Biochemist: The target is an acetyltransferase from Gammaproteobacteria, possibly one domain of it, and the binder is a nanobody. Numbering is sequential along each chain.
Target sequence: MIRLIKRLIFFWSAPRLGPDMPLTYYLSFSRRISDKICRIKFASFGKRTEFRVGAYAIETDKIHLGNNVVIRPGSMLFASPLSNDLKQIVIEDDVMLGSGVHIYVSNHTFSDVSKPIIWQGHQNVRPVHIGRGAWIGANVVILPGVSIGENSVIGAGSIVTHSIPARVVACGNPAKVIRLLDNRHPDSA
Starting nanobody: QVQLVETGGGLVQAGGSLRLSCAASGNSISNYSMGWYRQAPGKQRELVAAILDSGEIIYADSVQGRFTISRDNAKNAVYLQMNSLTPEDTAVYFCNAWGSNLRDNPGRGSYWGQGTQVTVSS

The two are predicted to dock like this:
């Protein structure tokens, strides 16, 4: 009885969402209930924002989602318990994440050749910011410290290692700006 | 917190030159990507030139070969040399800083200046 109650409290209160949290995961098939769970778990969770079933997030109390944000299945938001910074991942209004997008805020340290990397710990947390109206394509990886400018498009499958200016299309590994957005460039980038 | 102030705008005849300056205060810009945007009346703000934190320099096609962006980290400033100006270059020009090192202002993607008017007469 006490262990069951403690497990139920953990699933409800822990700053994590995903299939490894089965109570909140199954309740998330109701859009109304999912919205309430997300408002409890995320540091901020705006109006009309969707954290769709099949998405994953850890340290959700360090993640801020604006209004009208869409996080599609398979996307993974990895904030870190290794810093008390409460704004490690910030996703502004009107951002769309495609499926399978991965966001990281820290790397392992790996420069000491005398010992295995697992024993070297982590580098400092470097926050990620995604600007208003950006569209992040499917299977994009966003590395620690990246800021993506407002209304920019990141092509599917890209690895974003450096910050991207506003109103551009960037893609590749590493992602590079391939064109500037204006009224002369239709949606065929 | 970074504050950006643009100077060097004004009225110039077609074919002329202007040099815009963007002075930064409050923090060093050495780790930021820096850029110039412009906005003409009734149009969307568009990127003109940028120096990324990777060292990459980007120009809009419409200004390639005529404009030169540069930075001076010692003076904490970014410049835009604009040559061979045409009336289509008339706009408010904004300095912008963005980058991975935004800890000192969490929740912001970038910093914008107030803008400086550039008017190119025919």
């Amino acid at each position: 009885m006490i262990r069951l109650i403690k497990r139920l409290i953990f699933f409800w209160s822990a700053p994590r969402l995903g299939p490894d949290m089965p109570l909140t995961y199954y309740l998330s098939f109701s859009r109304r209930i999912s919205d309430k769970i997300c408002r409890i778990k995320f540091a901020s969770f705006g109006k009309r924002t969707e954290f769709r079933v099949g998405a994953y997030a850890i340290e959700t109390d360090k993640i801020h989602l604006g209004n009208n944000v869409v996080i599609r299945p398979g996307s993974m938001l990895f904030a870190s318990p290794l810093s008390n910074d409460l704004k490690q991942i910030v996703i502004e209004d009107d951002v769309m994440l495609g499926s399978g997008v991965h966001i990281y805020v820290s790397n392992h340290t790996f420069s000491d050749v005398s010992k295995p990397i697992i024993w070297q710990g982590h580098q400092n947390v470097r926050p990620v910011h995604i600007g208003r109206g950006a569209w992040i394509g499917a299977n994009v990886v966003i590395l620690p410290g990246v800021s993506i400018g407002e209304n920019s498009v990141i092509g599917a499958g890209s690895i974003v290692t450096h910050s991207i200016p506003a109103r551009v299309v960037a893609c590749g590994n590493p992602a590079k700006v391939i064109r500037l957005l204006d009224n002369r460039h239709p949606d065929s980038a | 917190q970074v504050q950006l102030v643009e100077t060097g705008g004004g009225l110039v005849q077609a074919g002329g030159s202007l040099r815009l300056s963007c002075a930064a205060s409050g923090n060093s810009i050495s780790n930021y990507s820096m850029g110039w945007y412009r906005q003409a009346p009734g149009k969307q703000r568009e990127l003109v030139a940028a120096i990324l934190d990777s060292g990459e320099i980007i120009y809009a096609d419409s200004v390639q070969g005529r404009f030169t962006i540069s930075r001076d980290n010692a003076k904490n400033a970014v410049y835009l040399q604009m040559n061979s100006l045409t009336p289509e270059d008339t706009a408010v020009y904004f300095c912008n800083a963005w980058g991975s090192n935004l800890r000192d202002n969490p929740g912001r993607g970038s910093y914008w200046g107030q803008g400086t008017q550039v008017t190119v007469s025919s």
How does the starting design sit?

Structural biologist: It uses CDR2, CDR3 and part of its framework. From the framework, the binder's Tyr37 hydrogen-bonds to the backbone of the target's Ala166, and Leu47 lies against the target's Pro165 and Leu180. In CDR2, Leu52 meets Pro165, Ser54 meets His162 and Ile58 meets Val177. In CDR3, Trp98 covers Ser163, Ile164 and Pro165, while Ser100 touches Gly145. All of this, structures and rankings alike, is computed rather than measured, so experiments could tell a different story.

Biochemist: Take a double mutant first: Ser54 to Asn in CDR2 with Arg108 to Pro in CDR3. How does it compare with the starting design?

Structural biologist: It ranks better, so both substitutions carry forward. Ser54 only packs against the target's His162; Asn54 keeps that contact and adds a hydrogen bond. Arg108 grazes His129, whereas Pro108 packs against Val90, Pro127 and His129, perhaps because a nonpolar residue suits that patch better than a charged one. The pose also shifts: the binder's Glu56 gains a salt bridge with the target's Lys176, and Leu47 loses Leu180. The two substitutions arrive together, so neither can claim the credit.

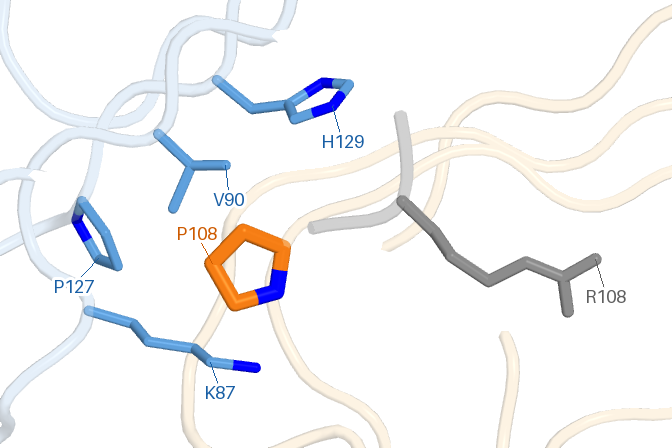
Close-up of Arg108 to Pro, with the old binder laid onto the new pose: old side chain gray, new one orange, and target residues Lys87, Val90, Pro127 and His129 blue. Each close-up shows one of several predicted models, with close polar atoms joined by dashes; the text follows the consensus of the predictions, so the two can differ.

Biochemist: Next to Asn54 is Asp53. What does Asp53 to Asn do?

Structural biologist: This mutant ranks worse, and the parent stands. Asp53 only skims the target's His162 and Ser163, and with Asn there the model no longer settles on a reliable pose. Asn is nearly the same size but uncharged, so the negative charge may matter, though such slight contacts can't establish that.

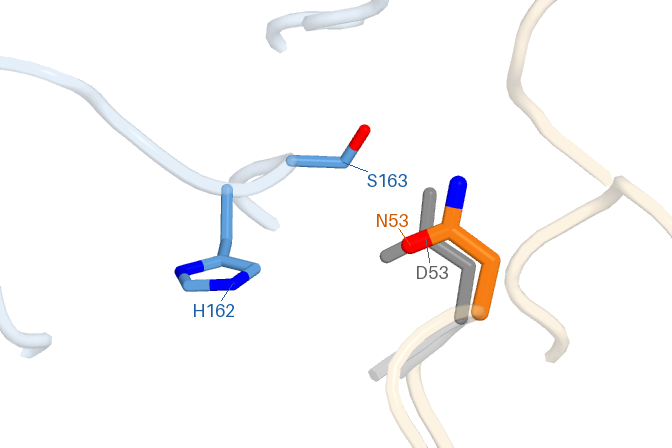
Close-up of Asp53 to Asn, with target residues His162 and Ser163.

Biochemist: Now a pair, Ser33 to Thr in CDR1 and Glu56 to Tyr in CDR2?

Structural biologist: The pair ranks far worse and is dropped. In the parent, Glu56 forms the salt bridge with the target's Lys176, while Ser33 merely brushes Ser163. The mutant's placement is too uncertain to read new contacts. Tyrosine can't supply the negative charge that Lys176 pairs with, which is a likely part of the problem, but nothing here separates the two substitutions.

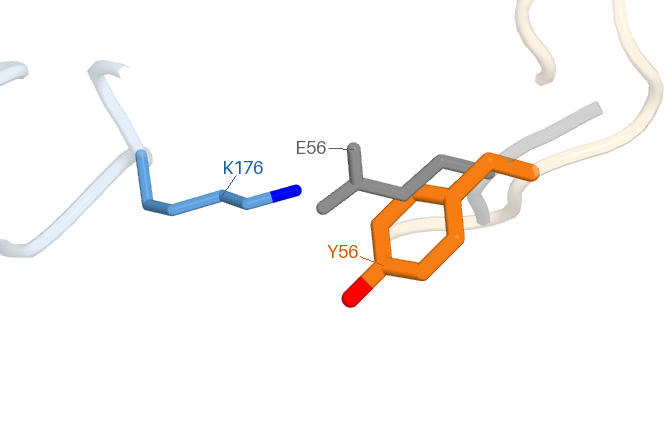
Close-up of Glu56 to Tyr, with the variant laid onto the earlier design's pose and target residue Lys176.

Biochemist: What about Leu52 to Glu, also in CDR2?

Structural biologist: It falls far below the parent, which is kept. Leu52 rests against the target's Pro165, one nonpolar surface on another. Glutamate puts a charge there, probably a poor match for proline, and the predicted complex loses its definition.

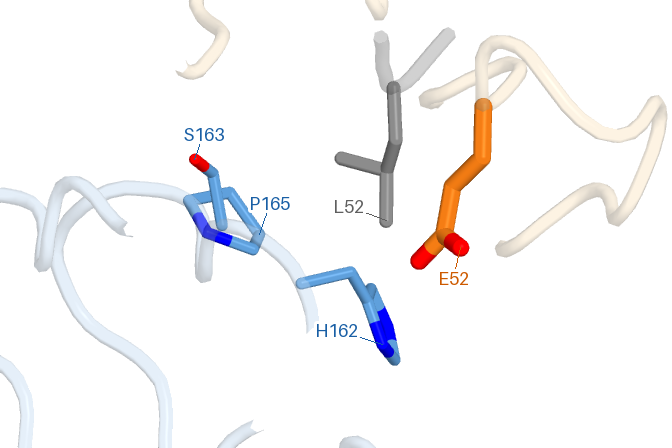
Close-up of Leu52 to Glu, with target residues His162, Ser163 and Pro165.

Biochemist: In CDR3, Ser100 to Asn swaps one polar side chain for a larger one. How does that fare?

Structural biologist: Far worse than the parent, so Ser100 stays. Its side chain hydrogen-bonds to the backbone of the target's Pro127 and Gly145, and it packs against Pro127 and Val128. Asn can also hydrogen-bond, so its extra size is the likelier difficulty. No dependable pose emerges to show where the larger side chain would go.

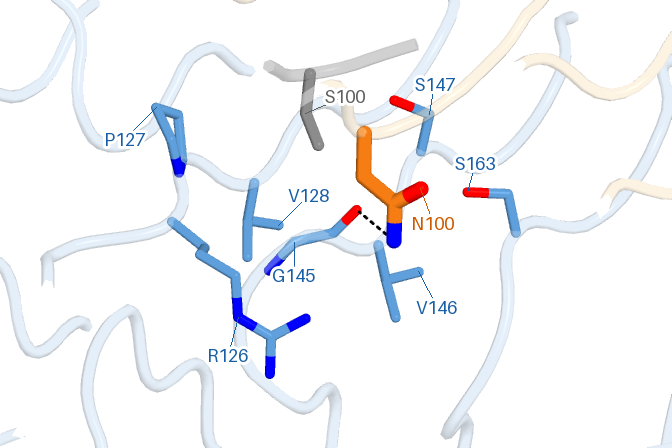
Close-up of Ser100 to Asn, with target residues Arg126, Pro127, Val128, Gly145, Val146, Ser147 and Ser163.

Biochemist: One residue along, Asn101 to Gly removes the side chain altogether. What follows?

Structural biologist: The mutant ranks better and becomes the new parent, so Gly101 joins Asn54 and Pro108. Asn101 has no steady contact with the target, and Gly101 only skims Pro127. The gains lie elsewhere on the binder: Tyr37 now packs against the target's Arg167, Ser100 against Gly145, and Ser110 hydrogen-bonds to Glu150. Losing a side chain that contributes little may let the neighboring residues settle closer, though that is an inference.

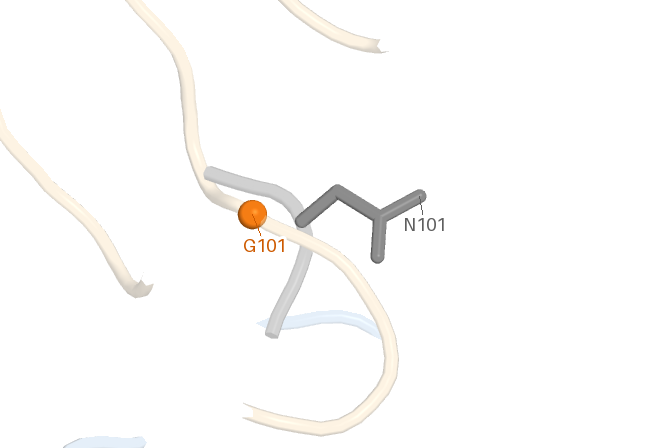
Close-up of Asn101 to Gly, where no target residue is close enough to be drawn.

Biochemist: Then Trp98 to Gly, also in CDR3?

Structural biologist: That ranks far worse, and Trp98 is retained. Its side chain packs against the target's Ser147, Ile164 and Pro165 and hydrogen-bonds to the backbone of Ile164. Glycine has no side chain to do either job, which plausibly explains why the model can't place this mutant with confidence.

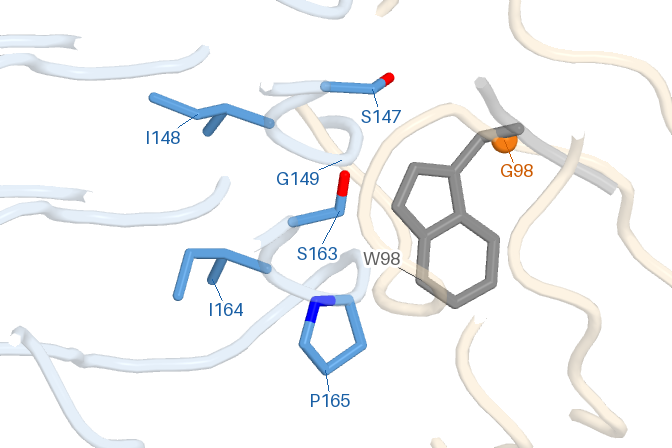
Close-up of Trp98 to Gly, with the variant laid onto the earlier design's pose and target residues Ser147, Ile148, Gly149, Ser163, Ile164 and Pro165.

Biochemist: Back to position 52, with the opposite charge this time: Leu52 to Arg?

Structural biologist: Again the ranking is far worse, and the parent is unchanged. Leu52 still has its nonpolar contact with the target's Pro165, and Arg52 leaves the binding pose unresolved. Since Glu and Arg both fail here, charge of either sign seems unwelcome beside that proline.

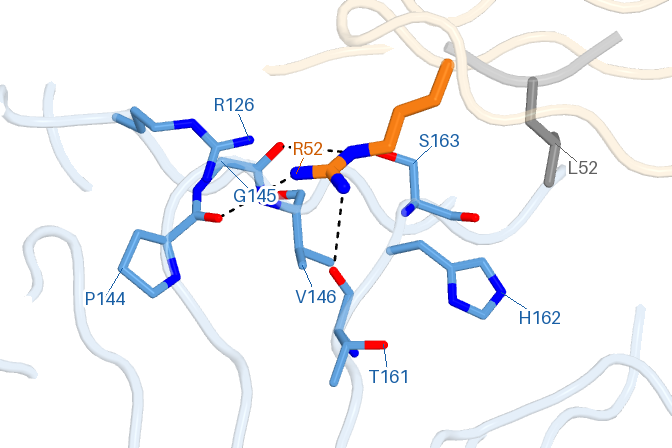
Close-up of Leu52 to Arg, with target residues Arg126, Pro144, Gly145, Val146, Thr161, His162 and Ser163.

Biochemist: And Ile58 to Thr, at the far end of CDR2?

Structural biologist: It ranks far worse, so Ile58 remains. Ile58 packs against the target's Pro165 and Val177, while Thr58 makes no steady contact at all. The binder's Asp53 also loses its hydrogen bond to the target's Ser163. Threonine is smaller and more polar than isoleucine, so it probably covers this nonpolar spot less well.

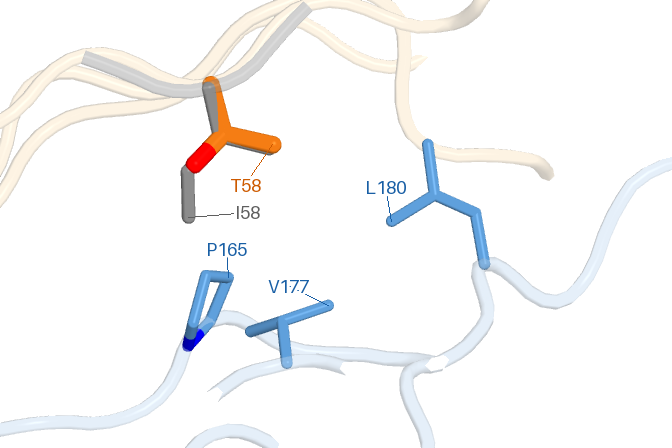
Close-up of Ile58 to Thr, with target residues Pro165, Val177 and Leu180.

Biochemist: Consider Leu52 to Thr together with Gly99 to Arg in CDR3.

Structural biologist: This double mutant ranks far worse and goes no further. It gives up leucine's packing on the target's Pro165 for a more polar side chain. It also replaces Gly99, whose backbone hydrogen-bonds to Ser147, with something large and charged. Either change could hurt, but they are made together and the resulting pose is unreliable, so the blame can't be divided.

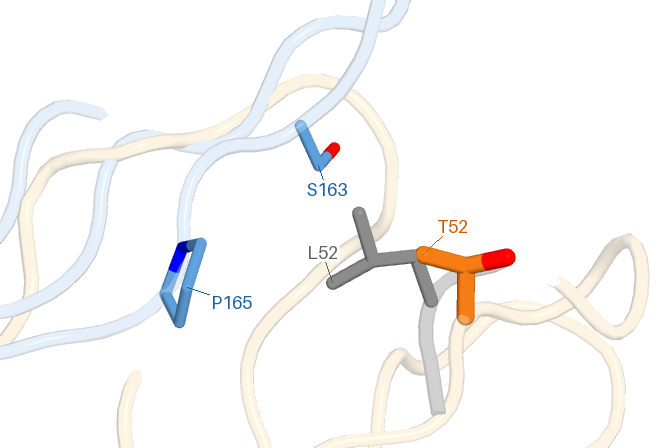
Close-up of Leu52 to Thr, with the variant laid onto the earlier design's pose and target residues Ser163 and Pro165.

Biochemist: Asp53 again, now Asp53 to Tyr?

Structural biologist: Far worse, and Asp53 stays. In this parent Asp53 hydrogen-bonds to the target's Ser163. Tyrosine lacks the negative charge, as Asn did, and is much bulkier as well. The bulk may explain why this drop is larger than the one with Asn, but the model offers no trustworthy pose to check.

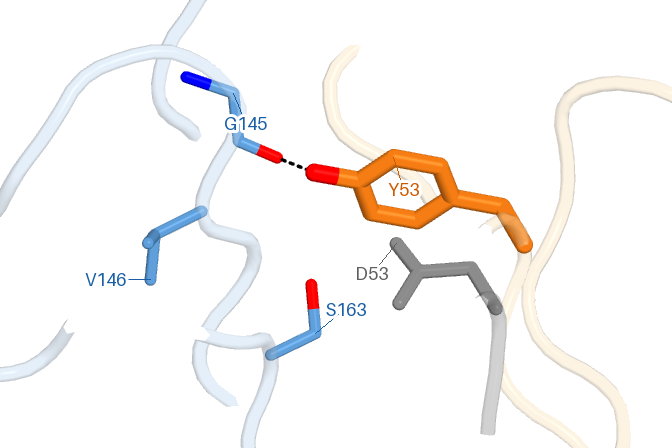
Close-up of Asp53 to Tyr, with target residues Gly145, Val146 and Ser163.

Biochemist: Gly101 came in earlier. What if it becomes large and aromatic, Gly101 to Phe?

Structural biologist: The mutant ranks worse, so Gly101 is kept. Phe101 only skims the target's Pro127, just as glycine does, so the large ring earns no real contact. Meanwhile the binder's Tyr37 loses its packing on Arg167, and Ser100 loses Gly145. The added bulk probably disturbs the neighbors.

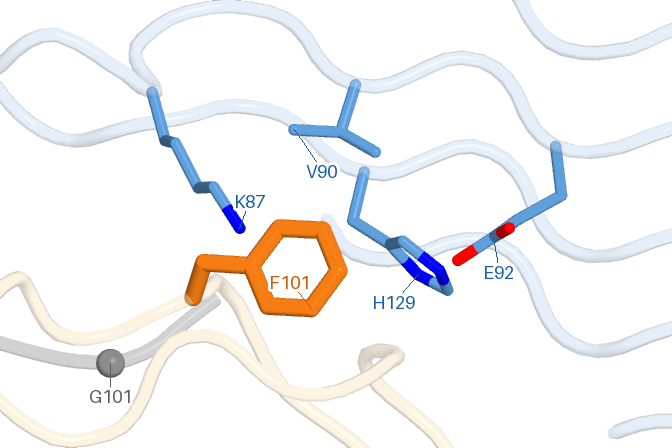
Close-up of Gly101 to Phe, with the old binder laid onto the new pose and target residues Lys87, Val90, Glu92 and His129.

Biochemist: Next, Ile58 to Thr combined with Trp98 to Phe.

Structural biologist: The pair ranks far worse, leaving the parent in place. Ile58 to Thr already ranks far worse alone, so the share due to Phe98 can't be isolated. Phenylalanine stays aromatic, but it is smaller than tryptophan and can't make the side-chain hydrogen bond that Trp98 makes to the backbone of the target's Ile164. The predicted arrangement is too unsure to say more.

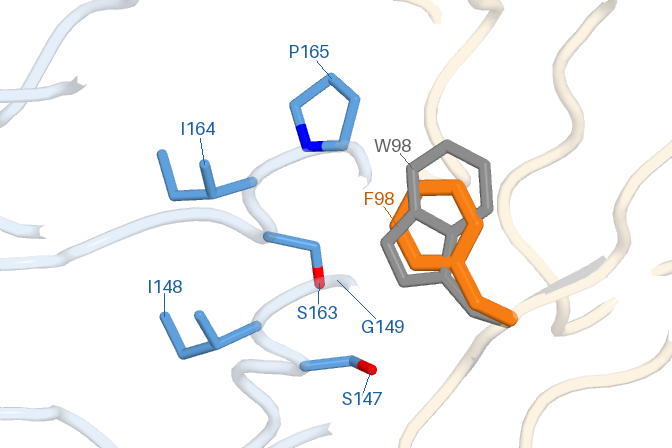
Close-up of Trp98 to Phe, with target residues Ser147, Ile148, Gly149, Ser163, Ile164 and Pro165.

Biochemist: How about Asp104 to Gln, farther along CDR3?

Structural biologist: It ranks far worse, and Asp104 stays. The contacts don't explain this one: Asp104 has no steady contact with the target in the parent, and the mutant yields no firm pose. The substitution removes a negative charge, but what that charge does here remains open.

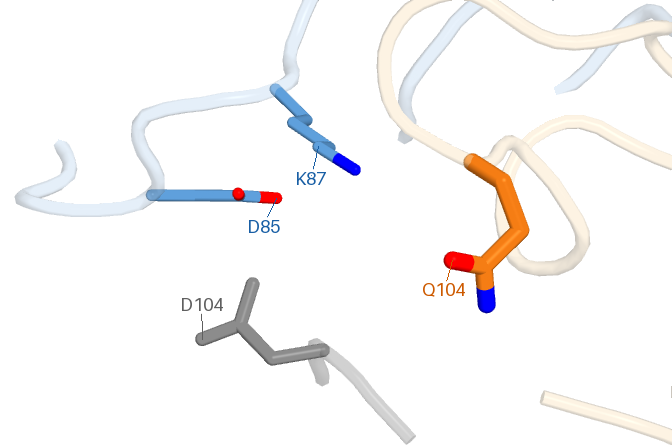
Close-up of Asp104 to Gln, with the variant laid onto the earlier design's pose and target residues Asp85 and Lys87.

Biochemist: Ser100 has been tried larger. What about smaller, Ser100 to Gly?

Structural biologist: That too ranks far worse, so serine holds its place. Ser100 hydrogen-bonds through its side chain to the backbone of the target's Pro127 and Gly145, and packs against both and Val128. Glycine has no hydroxyl to offer, and the binding mode becomes uncertain. Together with the Asn result, this suggests a site that wants a side chain both small and able to hydrogen-bond.

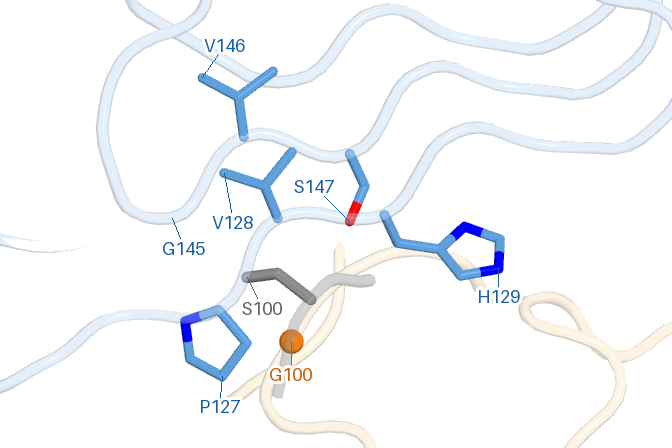
Close-up of Ser100 to Gly, with target residues Pro127, Val128, His129, Gly145, Val146 and Ser147.

Biochemist: Ala50 sits at the start of CDR2. What does Ala50 to Tyr do?

Structural biologist: It ranks far worse, and Ala50 is retained. The alanine only grazes the target's Pro165. Tyrosine is far larger, so crowding is a reasonable guess, but the model's placement is too doubtful to confirm it.

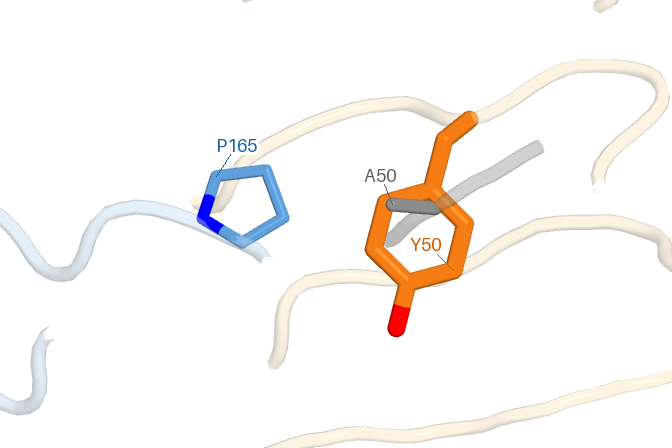
Close-up of Ala50 to Tyr, with target residue Pro165.

Biochemist: Position 52 could also stay nonpolar but shrink: Leu52 to Ala?

Structural biologist: Far worse once more, and Leu52 stays. Alanine avoids the charge of Glu and Arg, yet it is too short to replace much of leucine's packing on the target's Pro165. Being nonpolar doesn't seem to be enough; size appears to count as well. Here, too, the pose is not one to rely on.

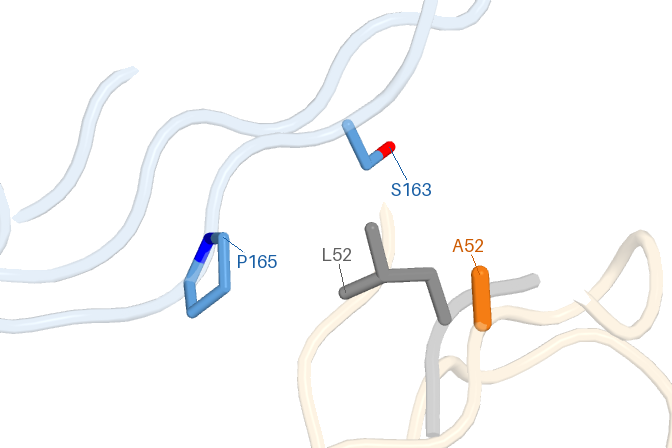
Close-up of Leu52 to Ala, with target residues Ser163 and Pro165.

Biochemist: And Leu52 to Ile, which keeps the size but changes the branching?

Structural biologist: This mutant ranks better and replaces the parent. Ile52 keeps the contact with the target's Pro165 and adds Ser163. There are losses too: the binder's Tyr37 no longer packs against Arg167, nor Ile58 against Val177. A nonpolar side chain of the same bulk but different shape may simply fit this spot better.

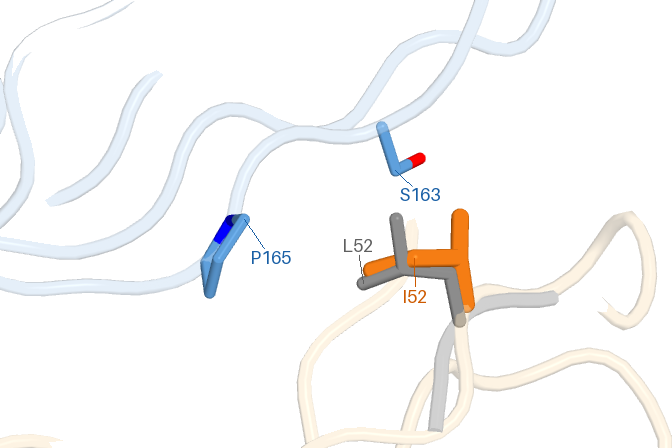
Close-up of Leu52 to Ile, with target residues Ser163 and Pro165.

Biochemist: Which design is best overall, and what does it carry?

Structural biologist: The best is this last mutant, with four substitutions relative to the start: Leu52 to Ile, Ser54 to Asn, Asn101 to Gly and Arg108 to Pro. It ranks far better than the starting design, and its predicted interface is confident.
Final nanobody: QVQLVETGGGLVQAGGSLRLSCAASGNSISNYSMGWYRQAPGKQRELVAAIIDNGEIIYADSVQGRFTISRDNAKNAVYLQMNSLTPEDTAVYFCNAWGSGLRDNPGPGSYWGQGTQVTVSS

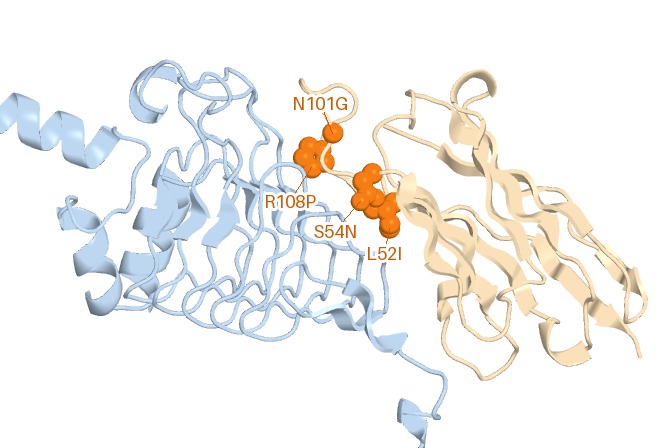
The whole final complex, target pale blue and binder pale orange, with the side chains that differ from the start shown as orange spheres.

Biochemist: So what does this target want from a binder?

Structural biologist: The predictions favor a nonpolar center around the target's Pro165. Position 52 wants a nonpolar side chain of full size: Ile ranks above Leu, while Ala, Glu and Arg all rank far worse. Position 58 favors Ile over Thr. Trp98 belongs beside them, since Gly there ranks far worse; Phe is tested only alongside a harmful change, so it remains unsettled.

Around that center, small and polar residues matter. Ser100 looks hard to replace, as both a larger and a smaller residue rank far worse. Asp53, which hydrogen-bonds to the target's Ser163, is favored over Asn and Tyr. Gly101 is favored over Asn and Phe, so bulk is best avoided there, and probably at Ala50 too.

Some lessons stay tentative. Asn54 at the target's His162 and Pro108 near Val90 and His129 look favorable, but they were only tested together. Glu56 appears worth keeping, though its one replacement came with a second change and its salt bridge is not among the final design's main contacts. Asp104 is best left alone even though it lies near the target's Asp85, a like charge, and the contacts give no reason why.